The target is a quinol monooxygenase from Tsukamurella, or possibly one domain of it, and the binder is a nanobody of 114 residues.

Target sequence: MTVLVSAVVKPTAEGRAAVREAIATALPLVRQEPGCISYDAAENESEFFFIEQWASPEALKAHSSSPAFTAMVQAIGELLQEPLQVRTGLAL

Starting nanobody: QVQLVESGGGLVQAEGSLRLSCLVSGDIFSYFYMGWYRQAPGKQREFVARINIFGVTDYADSVRGRFTISKDNSKKTLYLQMGSLQPEDTAVYYCRLGLSDRYWGQGTQVTVSS

This is the structural model for those sequences.
């Protein structure tokens, strides 16, 4: 069952560049994780956002503790205006 | 703004139990990390337990097996079930959203008497 994921990352002004670098480093690594169908991030004037597809809920759960993902969250955790928010759902 | 309100602290005998609650004003299941920290008199605030949005938990070694973190998304509430309490567990307990220092509650006092 394919899982769709969206997430919003709102960096502080001082942290924006570091957040961009952490995301850019993680993208190719996460794309190699078992069950990752697609993993994309974008930036606009105020925030970054992710649009993701995972092959199963189990693959997504494993991703949430993967080396690549946890390294990214560790790097950005103190650089956000708001706590990281994530929405998930089964594909229609 | 997100608000965090801890409750459930109090005075309890050693080997007793308490359940702490943290009411979150936001959509609790959308926050990736939620957790509990504590601060004993004269000590730095220390990690106790953390849960992510998918239910993956992590515990400090000093509480593993005695404490259980959980959440109820419909009640927007994070819980810490504390069992086998010892005087060393005496502290102010804080809930926290994310990894940022900006999203703490005011704390709830837990006092364990011998």
């Amino acid at each position: 069952m394919t899982v769709l994921v969206s997430a919003v990352v709102k960096p502080t002004a001082e942290g924006r560049a570091a957040v961009r670098e952490a995301i850019a480093t993680a993208l190719p690594l996460v794309r190699q994780e078992p069950g990752c169908i697609s993993y994309d991030a974008a930036e606009n004037e105020s925030e970054f956002f992710f649009i993701e597809q995972w092959a199963s809920p189990e693959a997504l759960k494993a991703h949430s503790s993967s080396p690549a993902f946890t390294a990214m969250v560790q790097a950005i955790g103190e650089l956000l205006q708001e706590p990281l928010q994530v929405r998930t759902g089964l594909a229609l | 703004q997100v608000q965090l309100v801890e409750s459930g602290g109090g005075l309890v005998q050693a080997e007793g139990s308490l359940r702490l609650s943290c009411l979150v004003s936001g959509d609790i299941f959308s926050y990736f990390y939620m957790g509990w920290y504590r601060q004993a008199p004269g000590k730095q605030r220390e990690f106790v337990a953390r849960i992510n949005i998918f239910g993956v938990t992590d515990y400090a070694d000093s509480v593993r097996g005695r404490f259980t973190i959980s959440k109820d998304n419909s009640k927007k509430t994070l819980y810490l079930q504390m069992g086998s309490l010892q005087p060393e567990d005496t502290a102010v307990y804080y809930c926290r959203l994310g990894l940022s220092d900006r999203y703490w509650g005011q704390g709830t006092q837990v006092t364990v008497s011998s």

The site on the target runs from a helical stretch (Leu60 to Ile76), through a loop (Gly77 to Leu84), into a strand (Gln85 to Thr88). Numbering is sequential along each chain and follows no antibody scheme. Nothing here is measured: every structure and every effect on binding is a computed prediction. All mutations are in the nanobody, and each mutant is compared with the parent, the best design so far.

Does arginine in place of Ser100 bring about stronger binding than the parent's? No, predicted binding is about the same. This CDR3 serine only grazes the target's Gly77 and Glu78, whereas arginine hydrogen-bonds to the Glu78 backbone. A new bond from a flexible, probably exposed side chain may be worth little, and the parent keeps its serine.

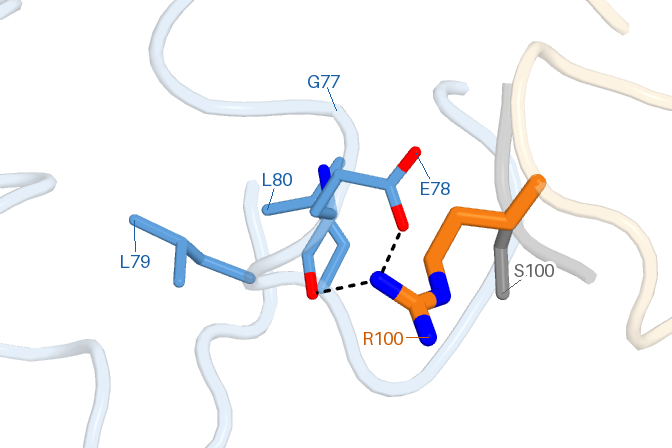
Arginine in place of Ser100 beside the target's Gly77 to Leu80, with the old side chain gray, the new one orange and target residues blue. These views use one predicted model apiece and draw its polar contacts as dashes; the text goes by what most predictions agree on, which may be fewer bonds.

Can you tell whether tryptophan in place of Tyr33, with tyrosine in place of Arg102, damages the interface? Yes, predicted binding suffers badly. In the parent, Tyr33 of CDR1 rests on the target's Val73, and Arg102 of CDR3 hydrogen-bonds to the backbone of its Gln81. The mutant cannot be placed reliably on the target. The larger ring may not fit, or the arginine may be missed.

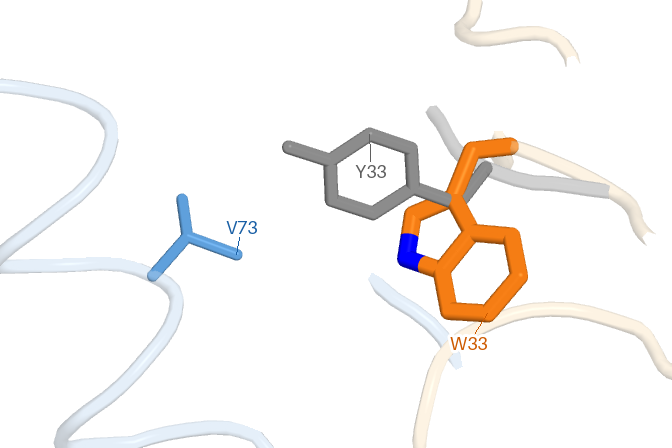
Tryptophan in place of Tyr33 near the target's Val73, overlaid on the parent's pose.

What happens if we go with lysine in place of Tyr33 and phenylalanine in place of Leu99? Modelled binding gets much weaker. Both original residues, one from CDR1 and one from CDR3, lie against the target's Val73, and the mutant finds no dependable position. A charge beside that nonpolar side chain could be costly, as could a rigid ring where leucine fits.

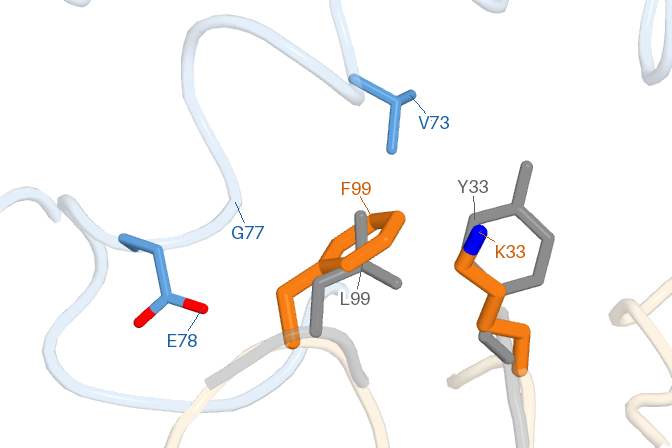
Lysine in place of Tyr33 and phenylalanine in place of Leu99, overlaid on the parent's pose, with the target's Val73, Gly77 and Glu78.

Could arginine in place of Ser30, phenylalanine in place of Tyr31 and histidine in place of Tyr33 give a tighter hold? No, the predicted hold is far looser. In the parent, Ser30 hydrogen-bonds to the target's Gln85 and pairs its backbone with that of Val86, while Tyr31 lies over Pro83 and Gln85 and Tyr33 meets Val73. With so much of CDR1 altered and no clear binding position left, no single mutation can be blamed.

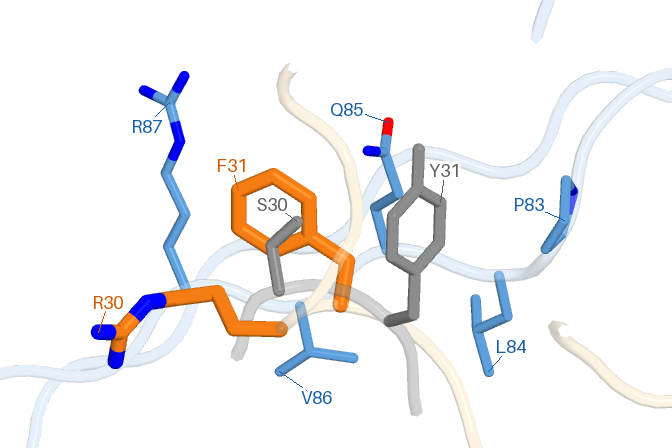
Arginine in place of Ser30 and phenylalanine in place of Tyr31, overlaid on the parent's pose, along the target's Pro83 to Arg87.

Does lysine in place of Tyr31, with serine in place of Phe54, tend to improve or spoil binding? In the prediction, it spoils it severely. Phe54 of CDR2 nestles among the target's Leu60, Lys61, Ser64 and Thr88, a space serine is probably too small to fill. The Tyr31 ring over the target's Pro83 goes too, and the mutant's position becomes uncertain.

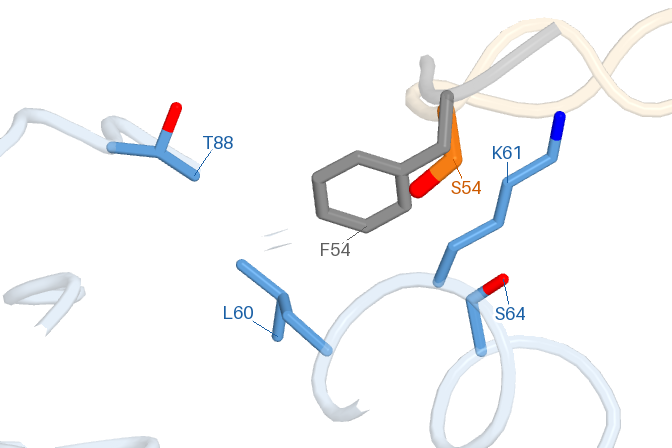
Serine in place of Phe54, overlaid on the parent's pose, among the target's Leu60, Lys61, Ser64 and Thr88.

Might the mutant with valine in place of Ser30 be expected to bind more poorly? No, binding should be similar. Valine gives up the hydrogen bond to the target's Gln85 but touches both Gln85 and Arg87, and the backbone pairing with Val86 survives. The serine hydroxyl therefore looks dispensable, although the parent stays as it is.

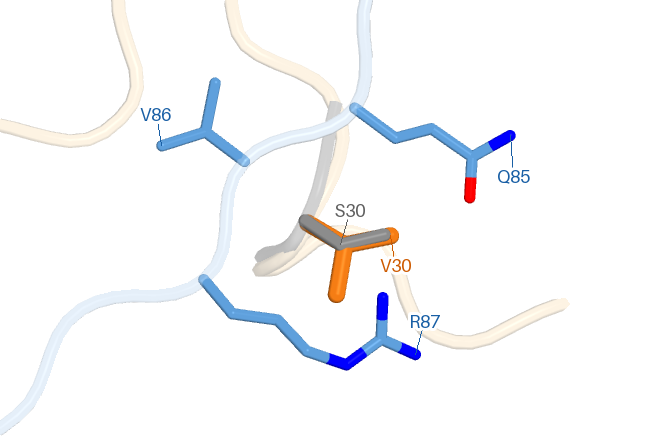
Valine in place of Ser30 beside the target's Gln85, Val86 and Arg87.

Do leucines in place of Phe29 and Phe32, with isoleucine in place of Val56, strengthen binding? No, computed binding roughly matches the parent's. Position 29 loses only a glancing touch on the target's Val86. Leu32 trades the target's Ser64 for Val73 while keeping Phe69, Leu84, Val86 and the backbone bond to Leu84. Ile56 leans on the target's Lys61 just as valine does. These swaps seem to preserve the nonpolar fit, and none is carried forward.

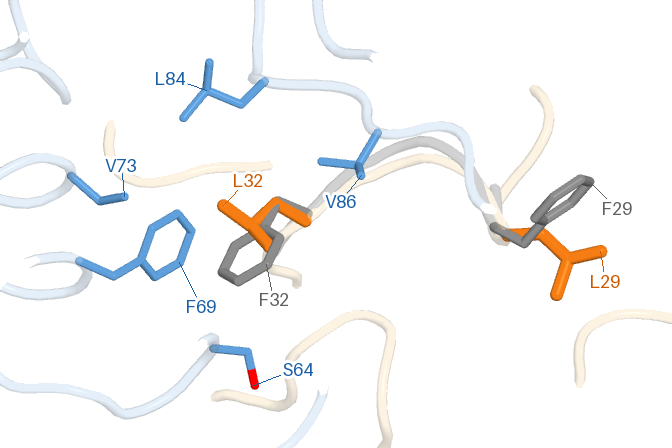
Leucines in place of Phe29 and Phe32, with the target's Ser64, Phe69, Val73, Leu84 and Val86.

Would you say that aspartate in place of Tyr33, with serine in place of Phe54, harms the interface? Yes, predicted binding falls steeply. The rings that cover the target's Val73 and the patch around its Leu60 both give way to short polar groups, and no convincing complex forms. Lost nonpolar packing is a plausible cause, at either position or both.

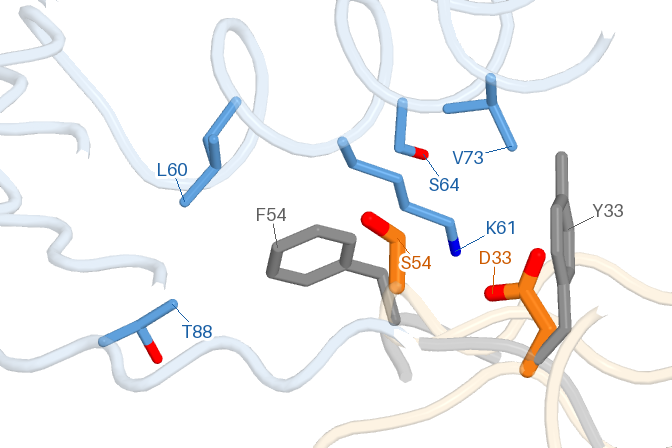
Aspartate in place of Tyr33 and serine in place of Phe54, overlaid on the parent's pose, with the target's Leu60, Lys61, Ser64, Val73 and Thr88.

What comes of phenylalanine in place of Tyr33 and serines in place of Asn52 and Val56? Binding is predicted to get much weaker. In the parent, these residues respectively touch the target's Val73, hydrogen-bond to its Ser64 and lean on its Lys61. The mutant has no settled position. The serines may offer the target's helix too little, or the tyrosine hydroxyl may matter.

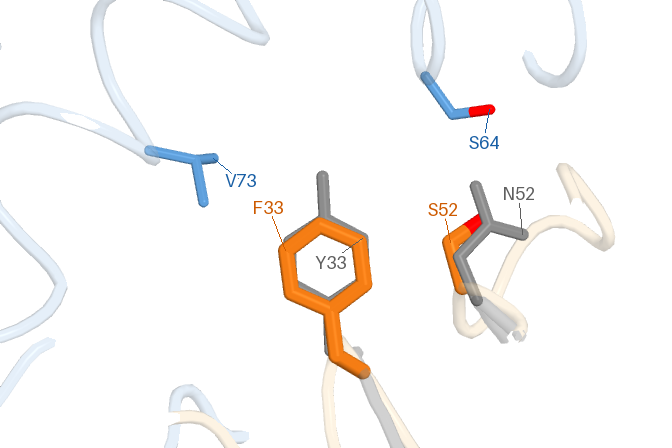
Phenylalanine in place of Tyr33 and serine in place of Asn52, with the target's Ser64 and Val73.

Could lysine in place of Ser30 tighten the hold? No, the modelled hold is far looser. Serine sits snugly against the target's Gln85 and Val86, whereas the lysine mutant cannot be positioned with confidence. Since valine is tolerated, losing the hydroxyl is an unlikely cause. Length, or positive charge near the target's Arg87, is more plausible, and would also fit the earlier mutant carrying arginine here.

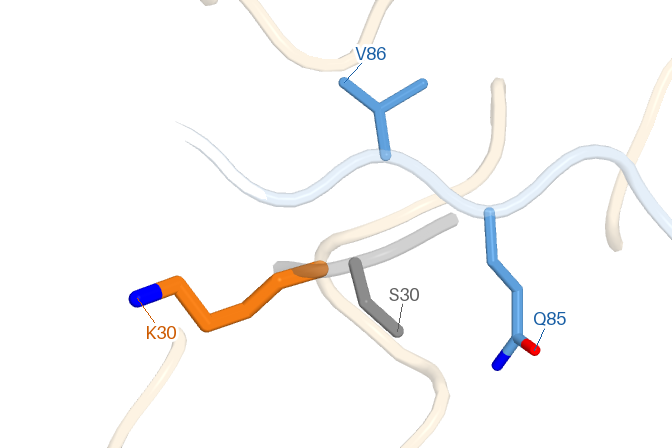
Lysine in place of Ser30, overlaid on the parent's pose, beside the target's Gln85 and Val86.

Do serine in place of Phe29, arginine in place of Asp101 and phenylalanine in place of Tyr103 tend to improve or spoil binding? They greatly improve predicted binding, and this mutant becomes the parent. In CDR3, Asp101 puts a negative charge near the target's Glu78, while arginine lies against that glutamate, presumably relieving the repulsion. Phe103 loses the hydrogen bond to the target's Gln81 backbone but stays on Glu82 and Pro83. Ser29 makes no lasting contact, and Leu99 now also reaches the target's Leu80 and Leu84. The gain belongs to the mutations as a set.

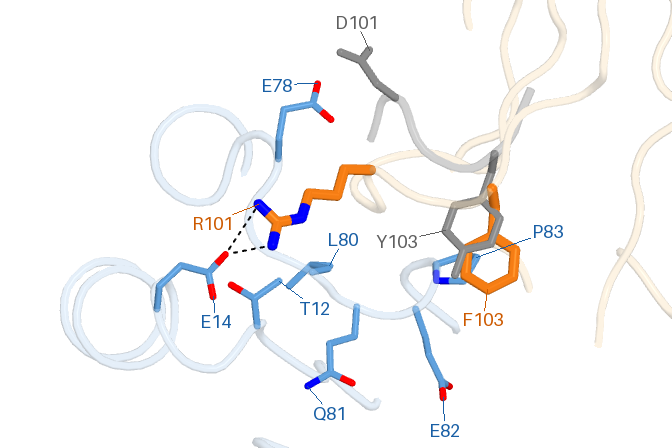
Arginine in place of Asp101 and phenylalanine in place of Tyr103, with the target's Glu78 and Leu80 to Pro83.

Might tryptophan in place of Ile28 be expected to weaken binding? No, the mutant should bind better, and it is the new parent. Neither side chain stays in touch with the target, so direct contact does not explain the gain. Elsewhere, Asp27 gains a hydrogen bond to the target's Gln85, Ser30 packs against that glutamine and Arg96 against Glu78, while Phe32 leaves Ser64. Tryptophan may subtly reshape CDR1.

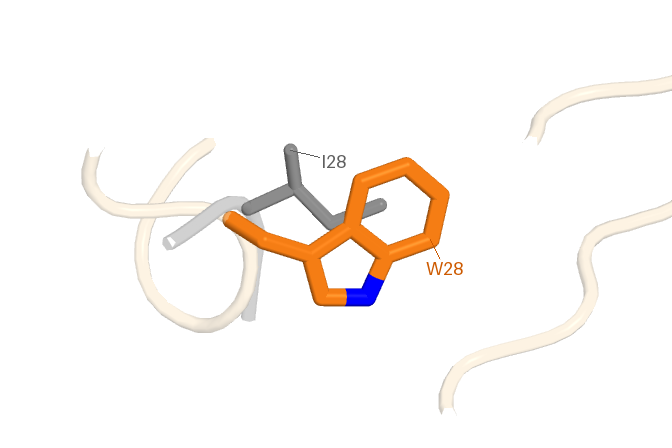
Tryptophan in place of Ile28, with no target residue close enough to be drawn.

Do threonine in place of Phe54, serine in place of Arg96 and tyrosine in place of Gly98 bring stronger binding? No, predicted binding weakens sharply, and no reliable complex emerges. The mutant loses the ring beside the target's Leu60 and the arginine that forms a salt bridge with Glu78. It also adds bulk where glycine just brushes the target's Pro83 and Leu84. Any of these could be responsible.

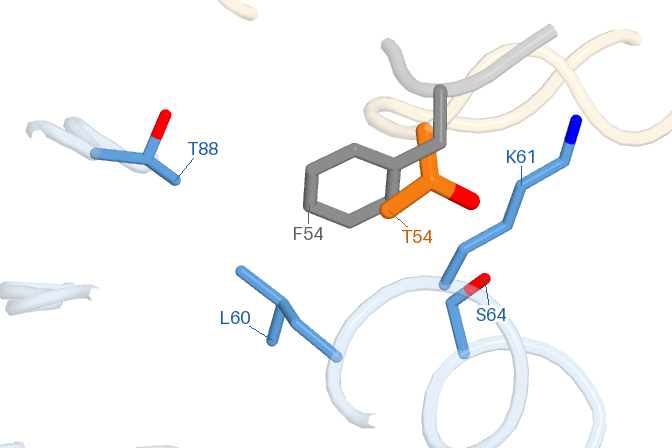
Threonine in place of Phe54, overlaid on the parent's pose, among the target's Leu60, Lys61, Ser64 and Thr88.

Can you tell whether phenylalanine in place of Tyr33, with lysine in place of Asp58, damages the interface? Yes, computed binding suffers heavily. Phe33 still meets the target's Val73, and position 58 in CDR2 has no stable contact either way, so local contacts do not account for the drop. Further off, Asp27 loses its bond to the target's Gln85, Arg96 its packing on Glu78, and Leu99 its backbone bond to Leu80.

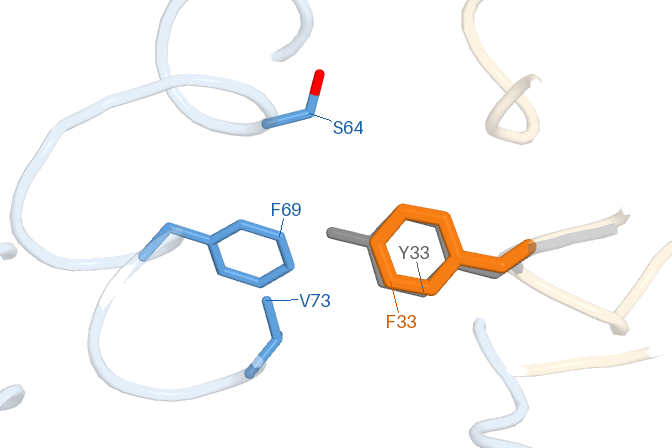
Phenylalanine in place of Tyr33, with the target's Ser64, Phe69 and Val73.

What happens with leucine in place of Ile53 and proline in place of Gly98? Predicted binding improves, and both mutations pass into the parent. Leu53 in CDR2 rests on the target's Val86 as isoleucine does. Pro98 loses glycine's faint touch on the target's Pro83 and Leu84, and Arg96 no longer packs against Glu78. The contacts offer no explanation, though proline may stiffen CDR3 in a useful shape.

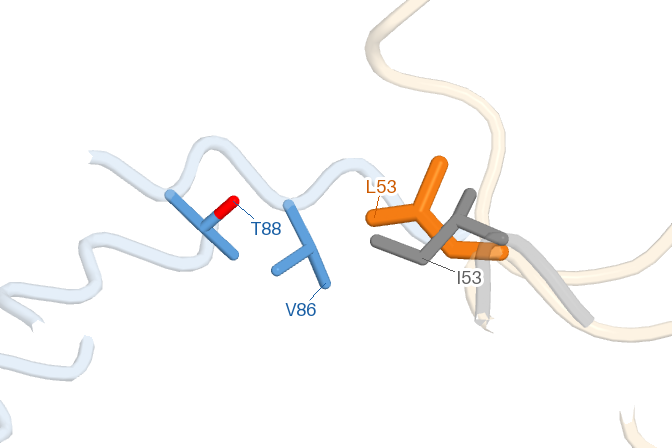
Leucine in place of Ile53 beside the target's Val86 and Thr88.

Could aspartate in place of Arg101 and tyrosine in place of Phe103, both starting residues, give a tighter hold? No, the predicted hold is looser, so the parent stands. Arginine's salt bridge to the target's Glu78 vanishes, and aspartate hardly reaches Glu78 or Leu80. Tyr103 adds a hydrogen bond to the target's Glu82, but Leu99 loses Ile76 and Arg102 loses the Gln81 backbone. This supports Arg101 and Phe103 as a pair, with charge the likeliest reason.

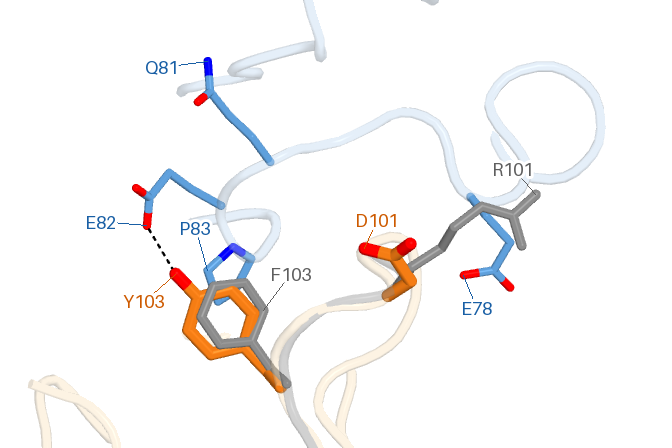
Aspartate in place of Arg101 and tyrosine in place of Phe103, with the target's Glu78, Gln81, Glu82 and Pro83.

Do arginine in place of Tyr31, leucine in place of Arg96 and alanine in place of Ser100 tend to help or spoil binding? They are predicted to spoil it badly. Arg31 only skims the target's Pro83 to Gln85, and Leu96 cannot form the salt bridge to Glu78. Ala100 swaps a hydrogen bond to the target's Leu80 backbone for packing on Leu80, Glu82 and Pro83. Asp27 and Ser30 also let go of the target's Gln85.

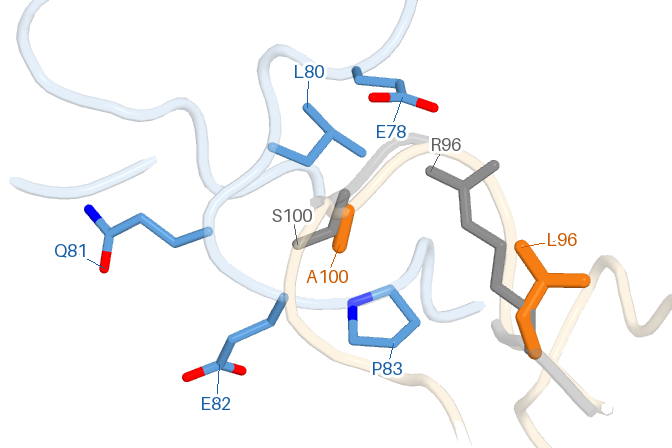
Leucine in place of Arg96 and alanine in place of Ser100, with the target's Glu78 and Leu80 to Pro83.

Might leucine in place of Tyr31 be expected to make binding poorer? No, it should be similar, and the parent is kept. Leucine still covers the target's Pro83 but leaves Gln85, which also loses its hydrogen bonds from Asp27 and Ser30. This suggests that nonpolar contact with the proline matters more than those bonds.

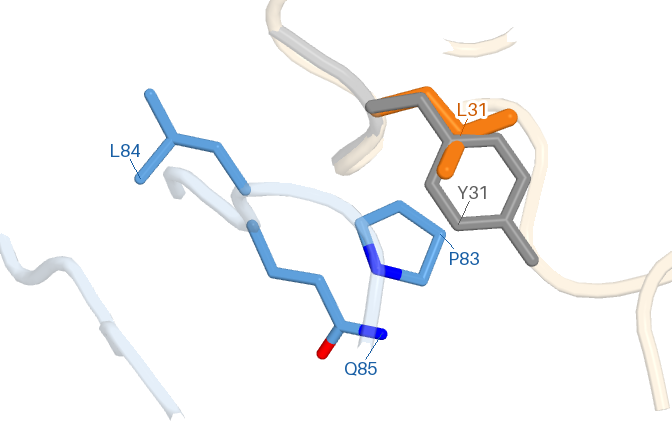
Leucine in place of Tyr31 beside the target's Pro83, Leu84 and Gln85.

The best design overall carries Trp28, Ser29, Leu53, Pro98, Arg101 and Phe103. It is predicted to bind far better than the starting nanobody, with a confidently modelled interface.

Final nanobody: QVQLVESGGGLVQAEGSLRLSCLVSGDWSSYFYMGWYRQAPGKQREFVARINLFGVTDYADSVRGRFTISKDNSKKTLYLQMGSLQPEDTAVYYCRLPLSRRFWGQGTQVTVSS

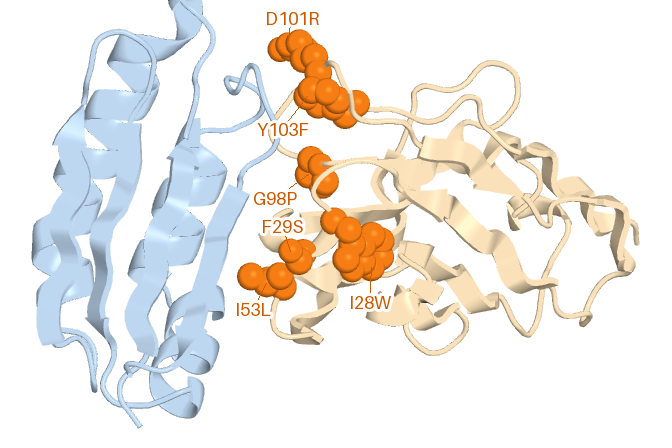
The whole final complex, with the target pale blue, the binder pale orange and side chains that differ from the start as orange spheres.

For this target, the predictions favor nonpolar packing bordered by complementary charge. Phenylalanine or leucine at binder position 32 covers the target's Phe69, Leu84 and Val86, while Phe54 sits by its Leu60 and Tyr33 and Leu99 meet its Val73. Tyrosine or leucine at 31, along with Phe103, covers the target's Pro83. The acidic loop appears to want arginines, with binder Arg96 and Arg101 facing Glu78 and Arg102 facing Glu82. Backbone bonds from binder positions 30, 32 and 99 reach the target's Val86, Leu84 and Leu80, and Trp28 seems to help indirectly.

The predictions also favor keeping binder position 30 small and uncharged, and avoiding aspartate at 101. Every mutant that replaces Tyr33, Phe54 or Arg96 fares far worse, always with other mutations present, so keeping those residues is prudent even though their individual worth is untested.